# Mutating a minibinder against a bacterial transcriptional regulator

The target is a bacterial transcriptional regulator, or possibly one domain of it.

Target sequence: MGALASPSDPNSSHPIPVPSPTAGPAAGAEAGADPSPELLVELSQFFRLLSEPARLQLLCLLKQGPLDVAALIEATGFSQSHISRQLGQLQRAGLVSCRREGVRMIYAADDELVHDLCALVQSRLKQRLEAQLRQLQAI

Starting binder sequence: LSEKARKQLEEIDEQQADDLWAASQAFNKAKKEVADEYEAGLSEKDALAKLRAVEDKFEAGWNAIYDDYMAKVKEVKEND

Co-folded model of the target and the binder:
């Protein structure tokens, strides 16, 4: 399941969970509280979505600018069937939006969330690799 | 491909774009309705369940539009 709908942008990006109105005044407690079982399921599904390299590749391409399916096929070499399914899943999760231009559908990835997550993880993985290589060379 | 087949494919392309756009608009509208219900007091648990149903419907519809498109394209090409 994707994220809860956000009132700020009905046509784009992965919605963030909306706090319960009855728990809203205790924002500090909600910000530090463990996720509900239902929210844990949502978090798990979100990370599972990002674990597929093909979806990450599509998101990277769409962050550089909006593209139609033909351009995505040319850039990736993936089949139209594969790309169409991935775009549906990315839209479901709010990570991709689309608009119509004549007979073409144009897709965009306006949300910075995935980019920021990937950059953080890449930095940590690079640090680990460099530390491992220094350890081997110190022998 | 014949001129008739090329025009048929253009109509199929336009129909698919219409269907995908309508599916996207319906999806966004349904998500906003769940968000409004949540703001009005619907529990987080019930809002997440409604959102999942909206998302499942969108994904099924998206895939069906694509499958229908591929079937129509195949028919036109085989009959040309």
């Amino acid at each position: 399941m994707g994220a809860l709908a956000s009132p700020s942008d009905p046509n784009s990006s992965h919605p963030i969970p909306v706090p319960s109105p009855t728990a809203g005044p205790a924002a500090g407690a909600e910000a530090g509280a463990d996720p509900s079982p239902e929210l844990l399921v949502e978090l798990s599904q979100f990370f599972r979505l990002l674990s597929e390299p093909a979806r990450l590749q599509l998101l990277c391409l769409l962050k550089q600018g909006p593209l139609d399916v033909a351009a995505l096929i040319e850039a990736t070499g993936f089949s139209q069937s594969h790309i169409s399914r991935q775009l549906g899943q990315l839209q479901r999760a709010g990570l991709v939006s689309c608009r119509r231009e004549g007979v073409r559908m144009i897709y965009a990835a306006d949300d910075e969330l995935v980019h920021d997550l990937c950059a953080l993880v890449q930095s940590r993985l690079k640090q680990r690799l460099e530390a491992q290589l220094r350890q081997l060379q110190a022998i | 491909l014949s001129e008739k087949a090329r025009k048929q494919l253009e109509e199929i392309d336009e129909q698919q774009a219409d269907d995908l756009w309508a599916a996207s608009q319906a999806f966004n509208k349904a998500k906003k309705e769940v968000a409004d219900e949540y703001e009005a007091g619907l529990s987080e648990k019930d809002a997440l369940a409604k959102l999942r149903a909206v998302e499942d419907k969108f994904e099924a519809g998206w895939n069906a539009i694509y499958d229908d498109y591929m079937a129509k394209v195949k028919e036109v090409k085989e009959n040309d």

All structures and binding outcomes here are computed predictions, not measurements.

## Step 1: Y38L, E55L, Y69L

In your opinion, do Y38L, E55L and Y69L push the starting binder's predicted affinity up or down?

Result: Sharply down, so the starting design remains the incumbent, the best design so far. On binder helix 2, E55 forms a salt bridge with target R92. Leucine still lies against that arginine but cannot pair with its charge. Binder positions 38 and 69 make little or no contact either way. The binder shifts, losing contacts with target S36, E38 and M105, and no single mutation can be blamed.

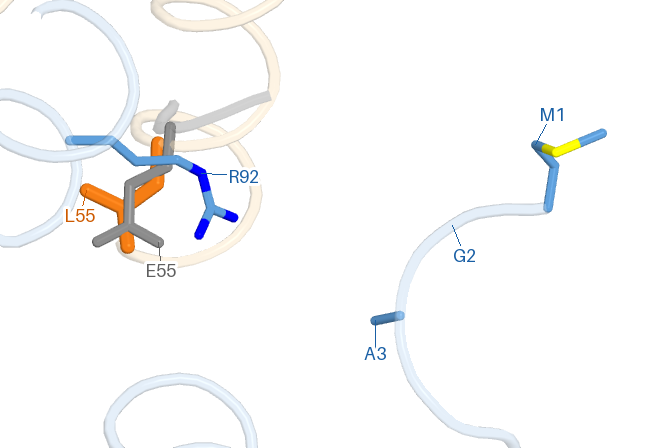
E55L beside target R92, with the old side chain in gray, the new one in orange and target residues in blue. In every panel, a dashed line is a polar contact in that particular model; the discussion ignores those that don't recur across predictions.

## Step 2: F27W, L51D, Y66F

Claim: the F27W, L51D, Y66F variant and the incumbent are predicted to bind about equally. True or false?

Result: False; the variant is predicted to bind far worse and is discarded. No reliable bound arrangement emerges. In the incumbent, binder F27 rests on target R92, and binder Y66 hydrogen-bonds to the backbone of target S81, which phenylalanine's side chain cannot do. Binder L51 has no consistent target contact, so a charge there may instead disturb the fold.

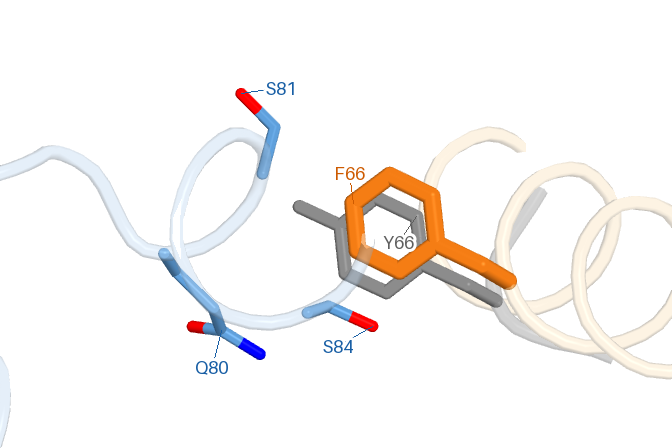
Y66F with target Q80, S81 and S84.

## Step 3: Q16W, E55G, E59Y

What is your view: do Q16W, E55G and E59Y make the modelled binder stick better?

Result: Yes, predicted binding improves, and this variant becomes the incumbent. On binder helix 1, W16 reaches target Q80, where glutamine had no lasting contact. Binder Y59 lies across target G88, Q89 and R92, hydrogen-bonding to Q89 and the R85 backbone. Binder positions 55 and 59 give up their salt bridges to target R92, but G55 also removes a negative charge near target E42. The binder repositions, and its W21 gains target C98. Added aromatic packing and reduced repulsion may both contribute.

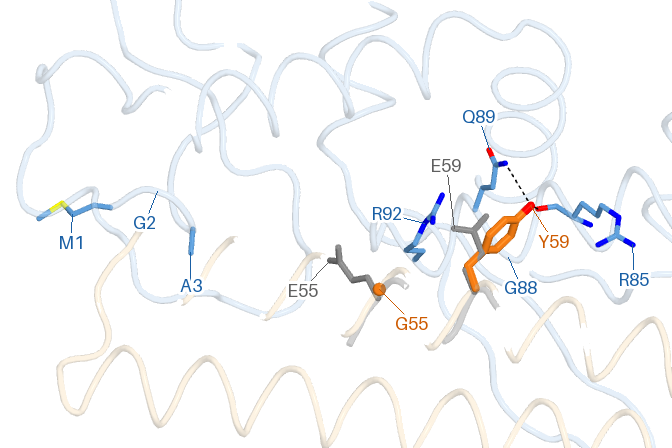
E59Y and E55G with target R85, G88, Q89 and R92.

## Step 4: K31G

Following K31G, how does predicted binding compare with the incumbent's?

Result: It is far worse, so K31 stays. Neither residue at this helix 1 position holds a contact with the target, and the only gain, binder L48 against target E42, does not explain the drop. Glycine's flexibility may destabilize the helix.

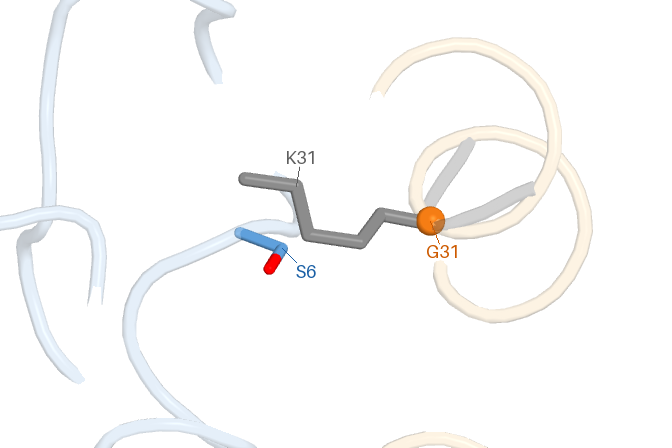
K31G with target S6, the old binder laid onto the new pose.

## Step 5: D13N, K45V, L48A

In which direction do you predict D13N, K45V and L48A shift affinity?

Result: Downward; computed affinity drops steeply, and the incumbent stands. The variant has no dependable placement on the target. Binder K45 and L48, early in helix 2, both lean on target E38 in the incumbent, while binder D13 only grazes target V103. Shorter side chains and the loss of a positive charge may loosen the hold on E38, though the mutations are not tested separately.

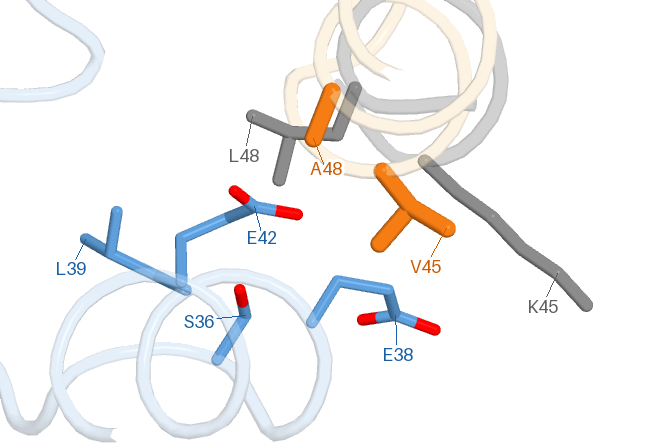
L48A and K45V with target S36, E38, L39 and E42, the variant laid onto the earlier pose.

## Step 6: Y38K, K45P, W62K

Would you say Y38K, K45P and W62K push predicted affinity up or down?

Result: Far down, and all are dropped. No convincing complex is predicted. In the incumbent, binder W62 hydrogen-bonds to the backbone of target S84 and covers target L87, G88, Q91 and Y107. A flexible, charged lysine probably replaces that broad ring poorly. Proline at binder position 45 also removes the lysine that meets target E38.

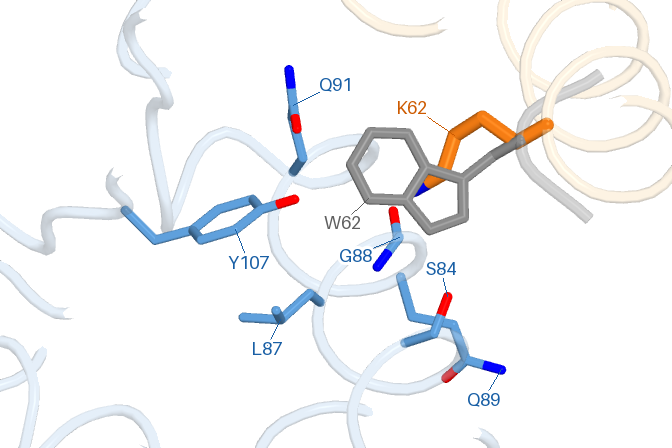
W62K with target S84, L87, G88, Q91 and Y107, the variant laid onto the earlier pose.

## Step 7: E14D, W16L, D18Q

True or false: the E14D, W16L, D18Q variant roughly matches the incumbent in predicted binding?

Result: False; it fares much worse and is set aside. Its position on the target is uncertain, leaving only the old helix 1 contacts as clues. Binder E14 touches target V103, binder W16 rests on target Q80, and binder D18 pairs with target R100. Shrinking the first two and neutralizing the third could weaken this whole stretch.

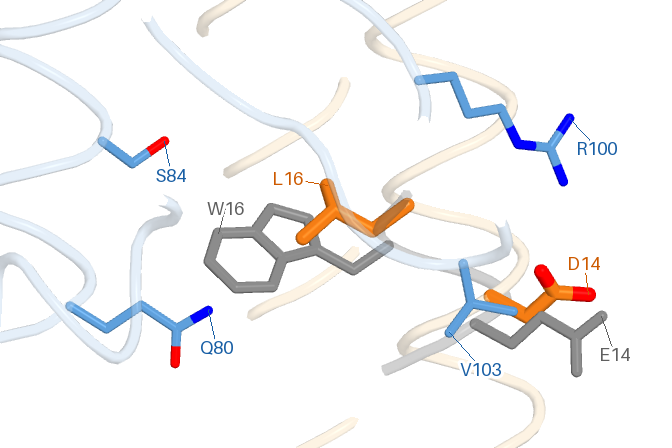
E14D and W16L with target Q80, S84, R100 and V103.

## Step 8: Y59E, N63F, Y66N

Do you expect Y59E, N63F and Y66N to make the binder stick better?

Result: Yes, predicted binding improves, giving a new incumbent. Binder position 59 returns to glutamate, restoring the salt bridge to target R92 while still hydrogen-bonding to target Q89. Binder F63 lies against target R85 and Q89, where asparagine only brushed R85. Binder N66 trades tyrosine's contacts around target Q80 and S81 for a hydrogen bond to target S84, and binder Y69 now bonds to Q80. Plausibly, F63 takes over some of Y59's packing, freeing position 59 to pair charges.

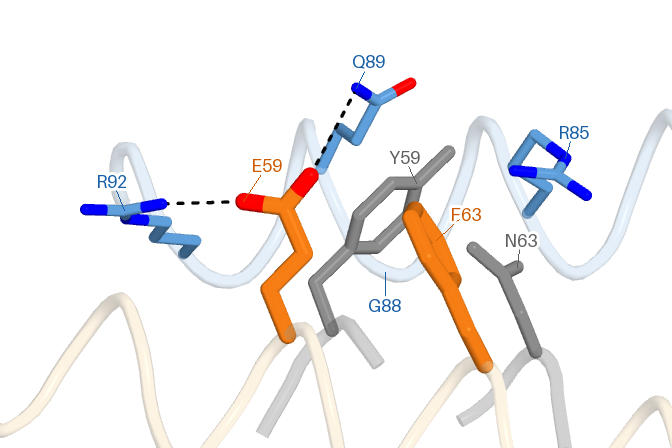
Y59E and N63F with target R85, G88, Q89 and R92.

## Step 9: M70D

After M70D, how does the binder compare with the incumbent?

Result: It is predicted to bind better and becomes the incumbent. Late in binder helix 2, methionine simply rests against target S81. Aspartate hydrogen-bonds to that serine and forms a salt bridge with target R85. Elsewhere, binder D13 gains a hydrogen bond to target Q80, while binder W62 gains one to target S84 and leaves target Y107. This lone mutation earns the credit, probably because a carboxylate suits the polar, positive patch.

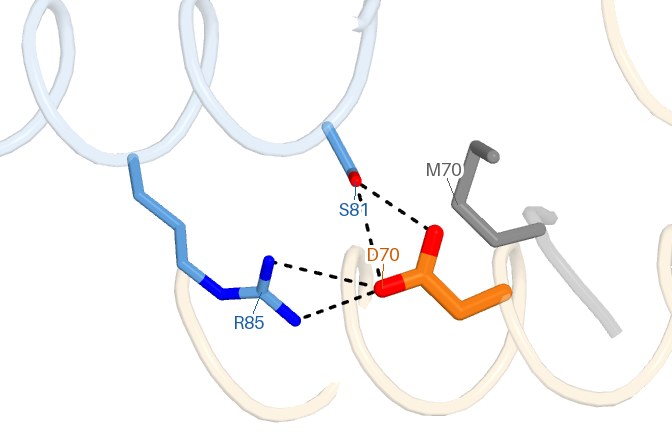
M70D with target S81 and R85.

## Step 10: Y38P

Which way do you predict Y38P shifts affinity?

Result: Neither; computed affinity is about unchanged, and Y38 is kept. On binder helix 1, tyrosine's contact with target P15 disappears, while binder E44 and L48 pick up target S36 and E42, respectively. Proline often disrupts helices, but may be tolerated here because it sits toward the helix's end.

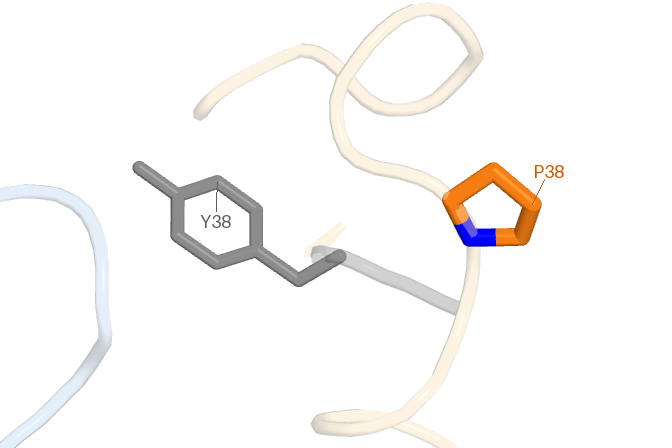
Y38P, with the old binder laid onto the new pose.

## Step 11: L20F, F58I, F63Q

In your opinion, do L20F, F58I and F63Q move predicted affinity up or down?

Result: Down by a wide margin, so the incumbent holds. Binder F58 sits against target G88, Q91 and R92, whereas isoleucine makes no lasting contact. Binder Q63 hydrogen-bonds to target R85 but loses phenylalanine's packing, and binder F20 only skims the surface. The binder shifts, and its D13 and W16 leave target Q80. Losing the helix 2 rings is a plausible cause.

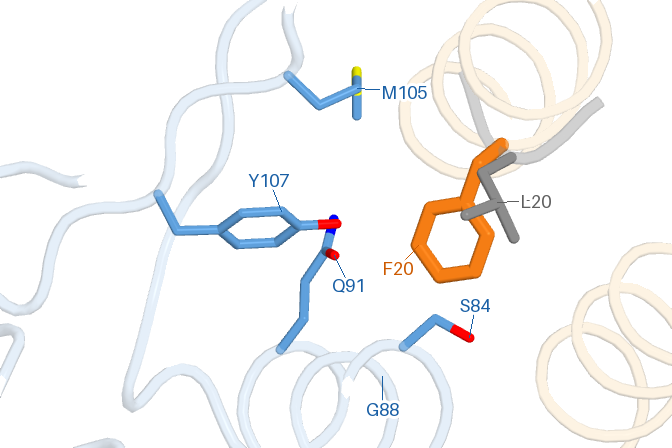
L20F with target S84, G88, Q91, M105 and Y107.

## Step 12: E14V, E44K, F63L

Claim: the E14V, E44K, F63L variant and the incumbent have similar predicted affinity. True or false?

Result: True, and the incumbent stays. Binder L63 keeps the packing against target R85 but loses target Q89, suggesting that another hydrophobic residue can do much of phenylalanine's job. Binder positions 14 and 44 have little or no contact before or after. Binder K45 leaves target E38 without evident cost.

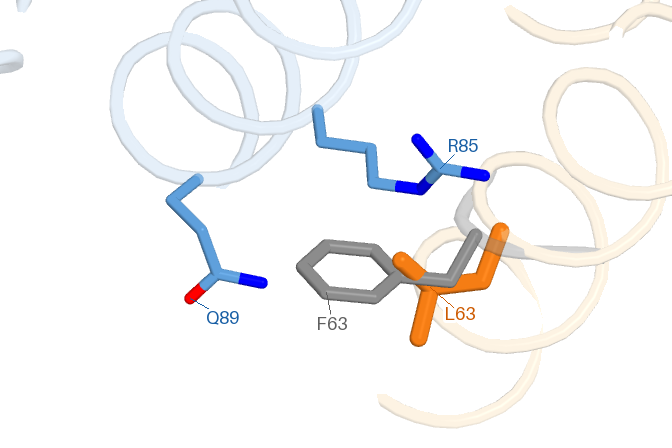
F63L with target R85 and Q89.

## Step 13: E44D

What do you think: does E44D make the modelled binder stick better?

Result: No, predicted binding stays roughly where it is, and E44 remains. Neither acid at this early helix 2 position engages the target consistently, so shortening the side chain while keeping its charge probably changes little.

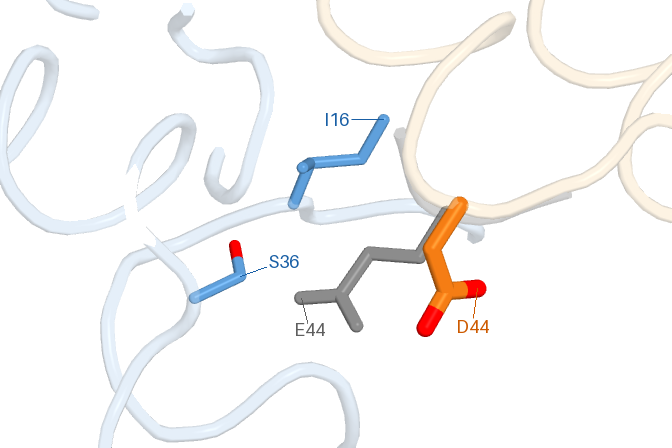
E44D with target I16 and S36.

## Step 14: D13N, Y38V, L48N

Following D13N, Y38V and L48N, how does predicted binding compare with the incumbent's?

Result: It is much worse, and the variant is dropped. No trustworthy complex emerges. In the incumbent, binder D13 hydrogen-bonds to target Q80, binder Y38 touches target P15, and binder L48 grazes target E38. Step 10 suggests the P15 contact is dispensable. Losing D13's charge or L48's hydrophobic bulk may matter more, but the contacts cannot settle it.

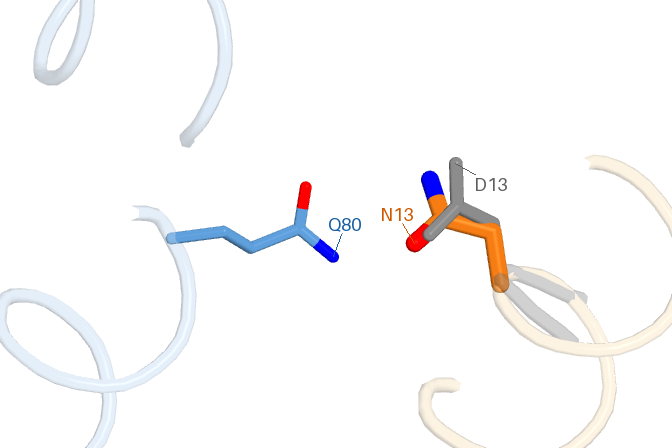
D13N with target Q80, the variant laid onto the earlier pose.

## Step 15: A17M, F63D, N66Y

Can you predict the direction in which A17M, F63D and N66Y shift affinity?

Result: Downward; expected affinity falls greatly, and nothing is carried forward. Binder M17 exchanges alanine's backbone hydrogen bond to target R100 for packing against target R100, R104 and M105. Binder D63 scarcely reaches target R85 despite its complementary charge, and binder Y66 lacks asparagine's bond to target S84. The added bulk apparently cannot offset these losses.

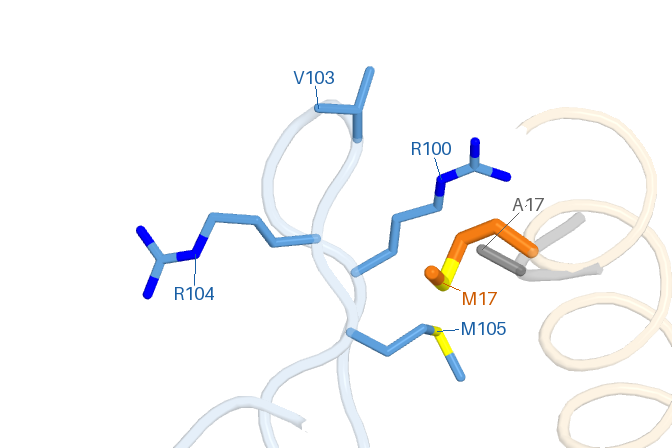
A17M with target R100, V103, R104 and M105.

## Step 16: A17D, R52I, G55T

Would you expect A17D, R52I and G55T to push affinity up or down?

Result: Predicted affinity goes far down, leaving the incumbent in place. Binder R52 forms a salt bridge with target E42 and hydrogen-bonds to target Q45, and isoleucine does neither. Binder D17 loses alanine's backbone bond to target R100, although binder T55 gains contact with target R92. The lost polar interactions are a likely, but unisolated, cause.

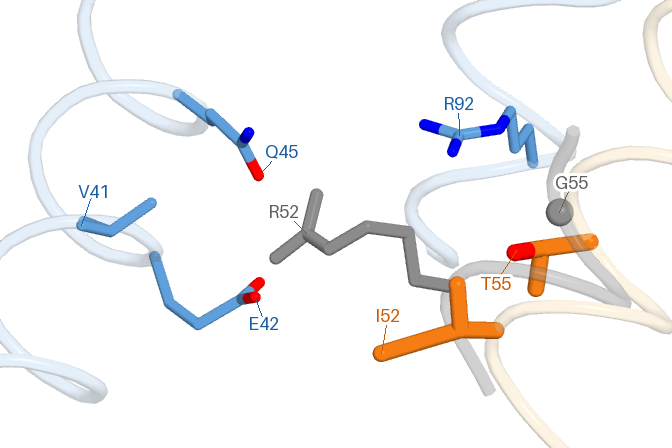
R52I and G55T with target V41, E42, Q45 and R92.

## Step 17: D56E

True or false: the D56E variant and the incumbent are predicted to bind about equally?

Result: True, so D56 is retained. On binder helix 2, aspartate's salt bridge with target R92 dwindles to a glancing contact with glutamate. Binder E59 still pairs with that arginine and binder G55 gains a backbone hydrogen bond to it, which may compensate.

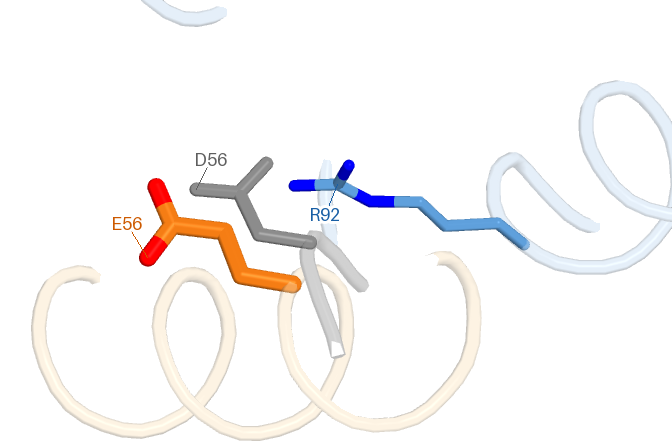
D56E with target R92.

## The overall best: Q16W, E55G, N63F, Y66N, M70D

The step 9 design is the overall best, predicted to bind far better than the start through a confidently modelled interface.

Final binder sequence: LSEKARKQLEEIDEQWADDLWAASQAFNKAKKEVADEYEAGLSEKDALAKLRAVGDKFEAGWFAINDDYDAKVKEVKEND

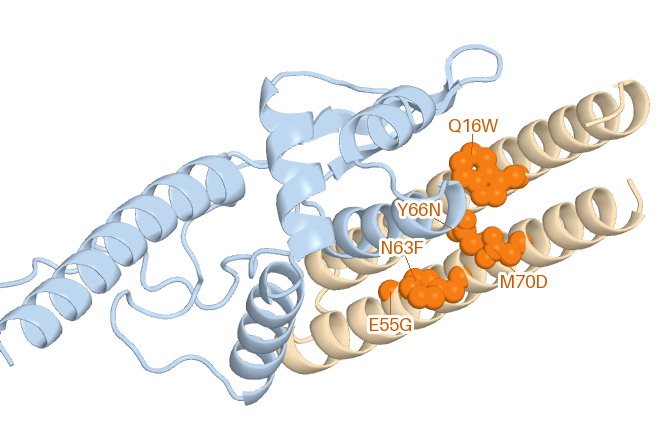
The final complex, with the target in pale blue, the binder in pale orange and side chains that differ from the start as orange spheres.

## What this target wants from a binder

The predictions favor acids facing the target's arginines: binder D18 at R100, binder D56 and E59 at R92, and binder D67 and D70 at R85. D70 has the clearest support, while D56's salt bridge appears dispensable. Binder R52 supplies the opposite charge for target E42.

They also favor aromatic packing. Binder F58, W62 and F63 cover the target helix from S84 to R92, with leucine apparently acceptable at 63. Binder W16 lies near target Q80, and binder W21 on the target strands around C98 and M105. Polar binder residues D13, N66 and Y69 add hydrogen bonds around target Q80 and S84.

The predictions argue against glycine at binder position 31, even though it makes no steady contact. Less certainly, because those mutations come in groups, they discourage replacing the binder's rings at 16, 58 and 62, making 63 polar, enlarging A17, or giving up D13, L48 or R52.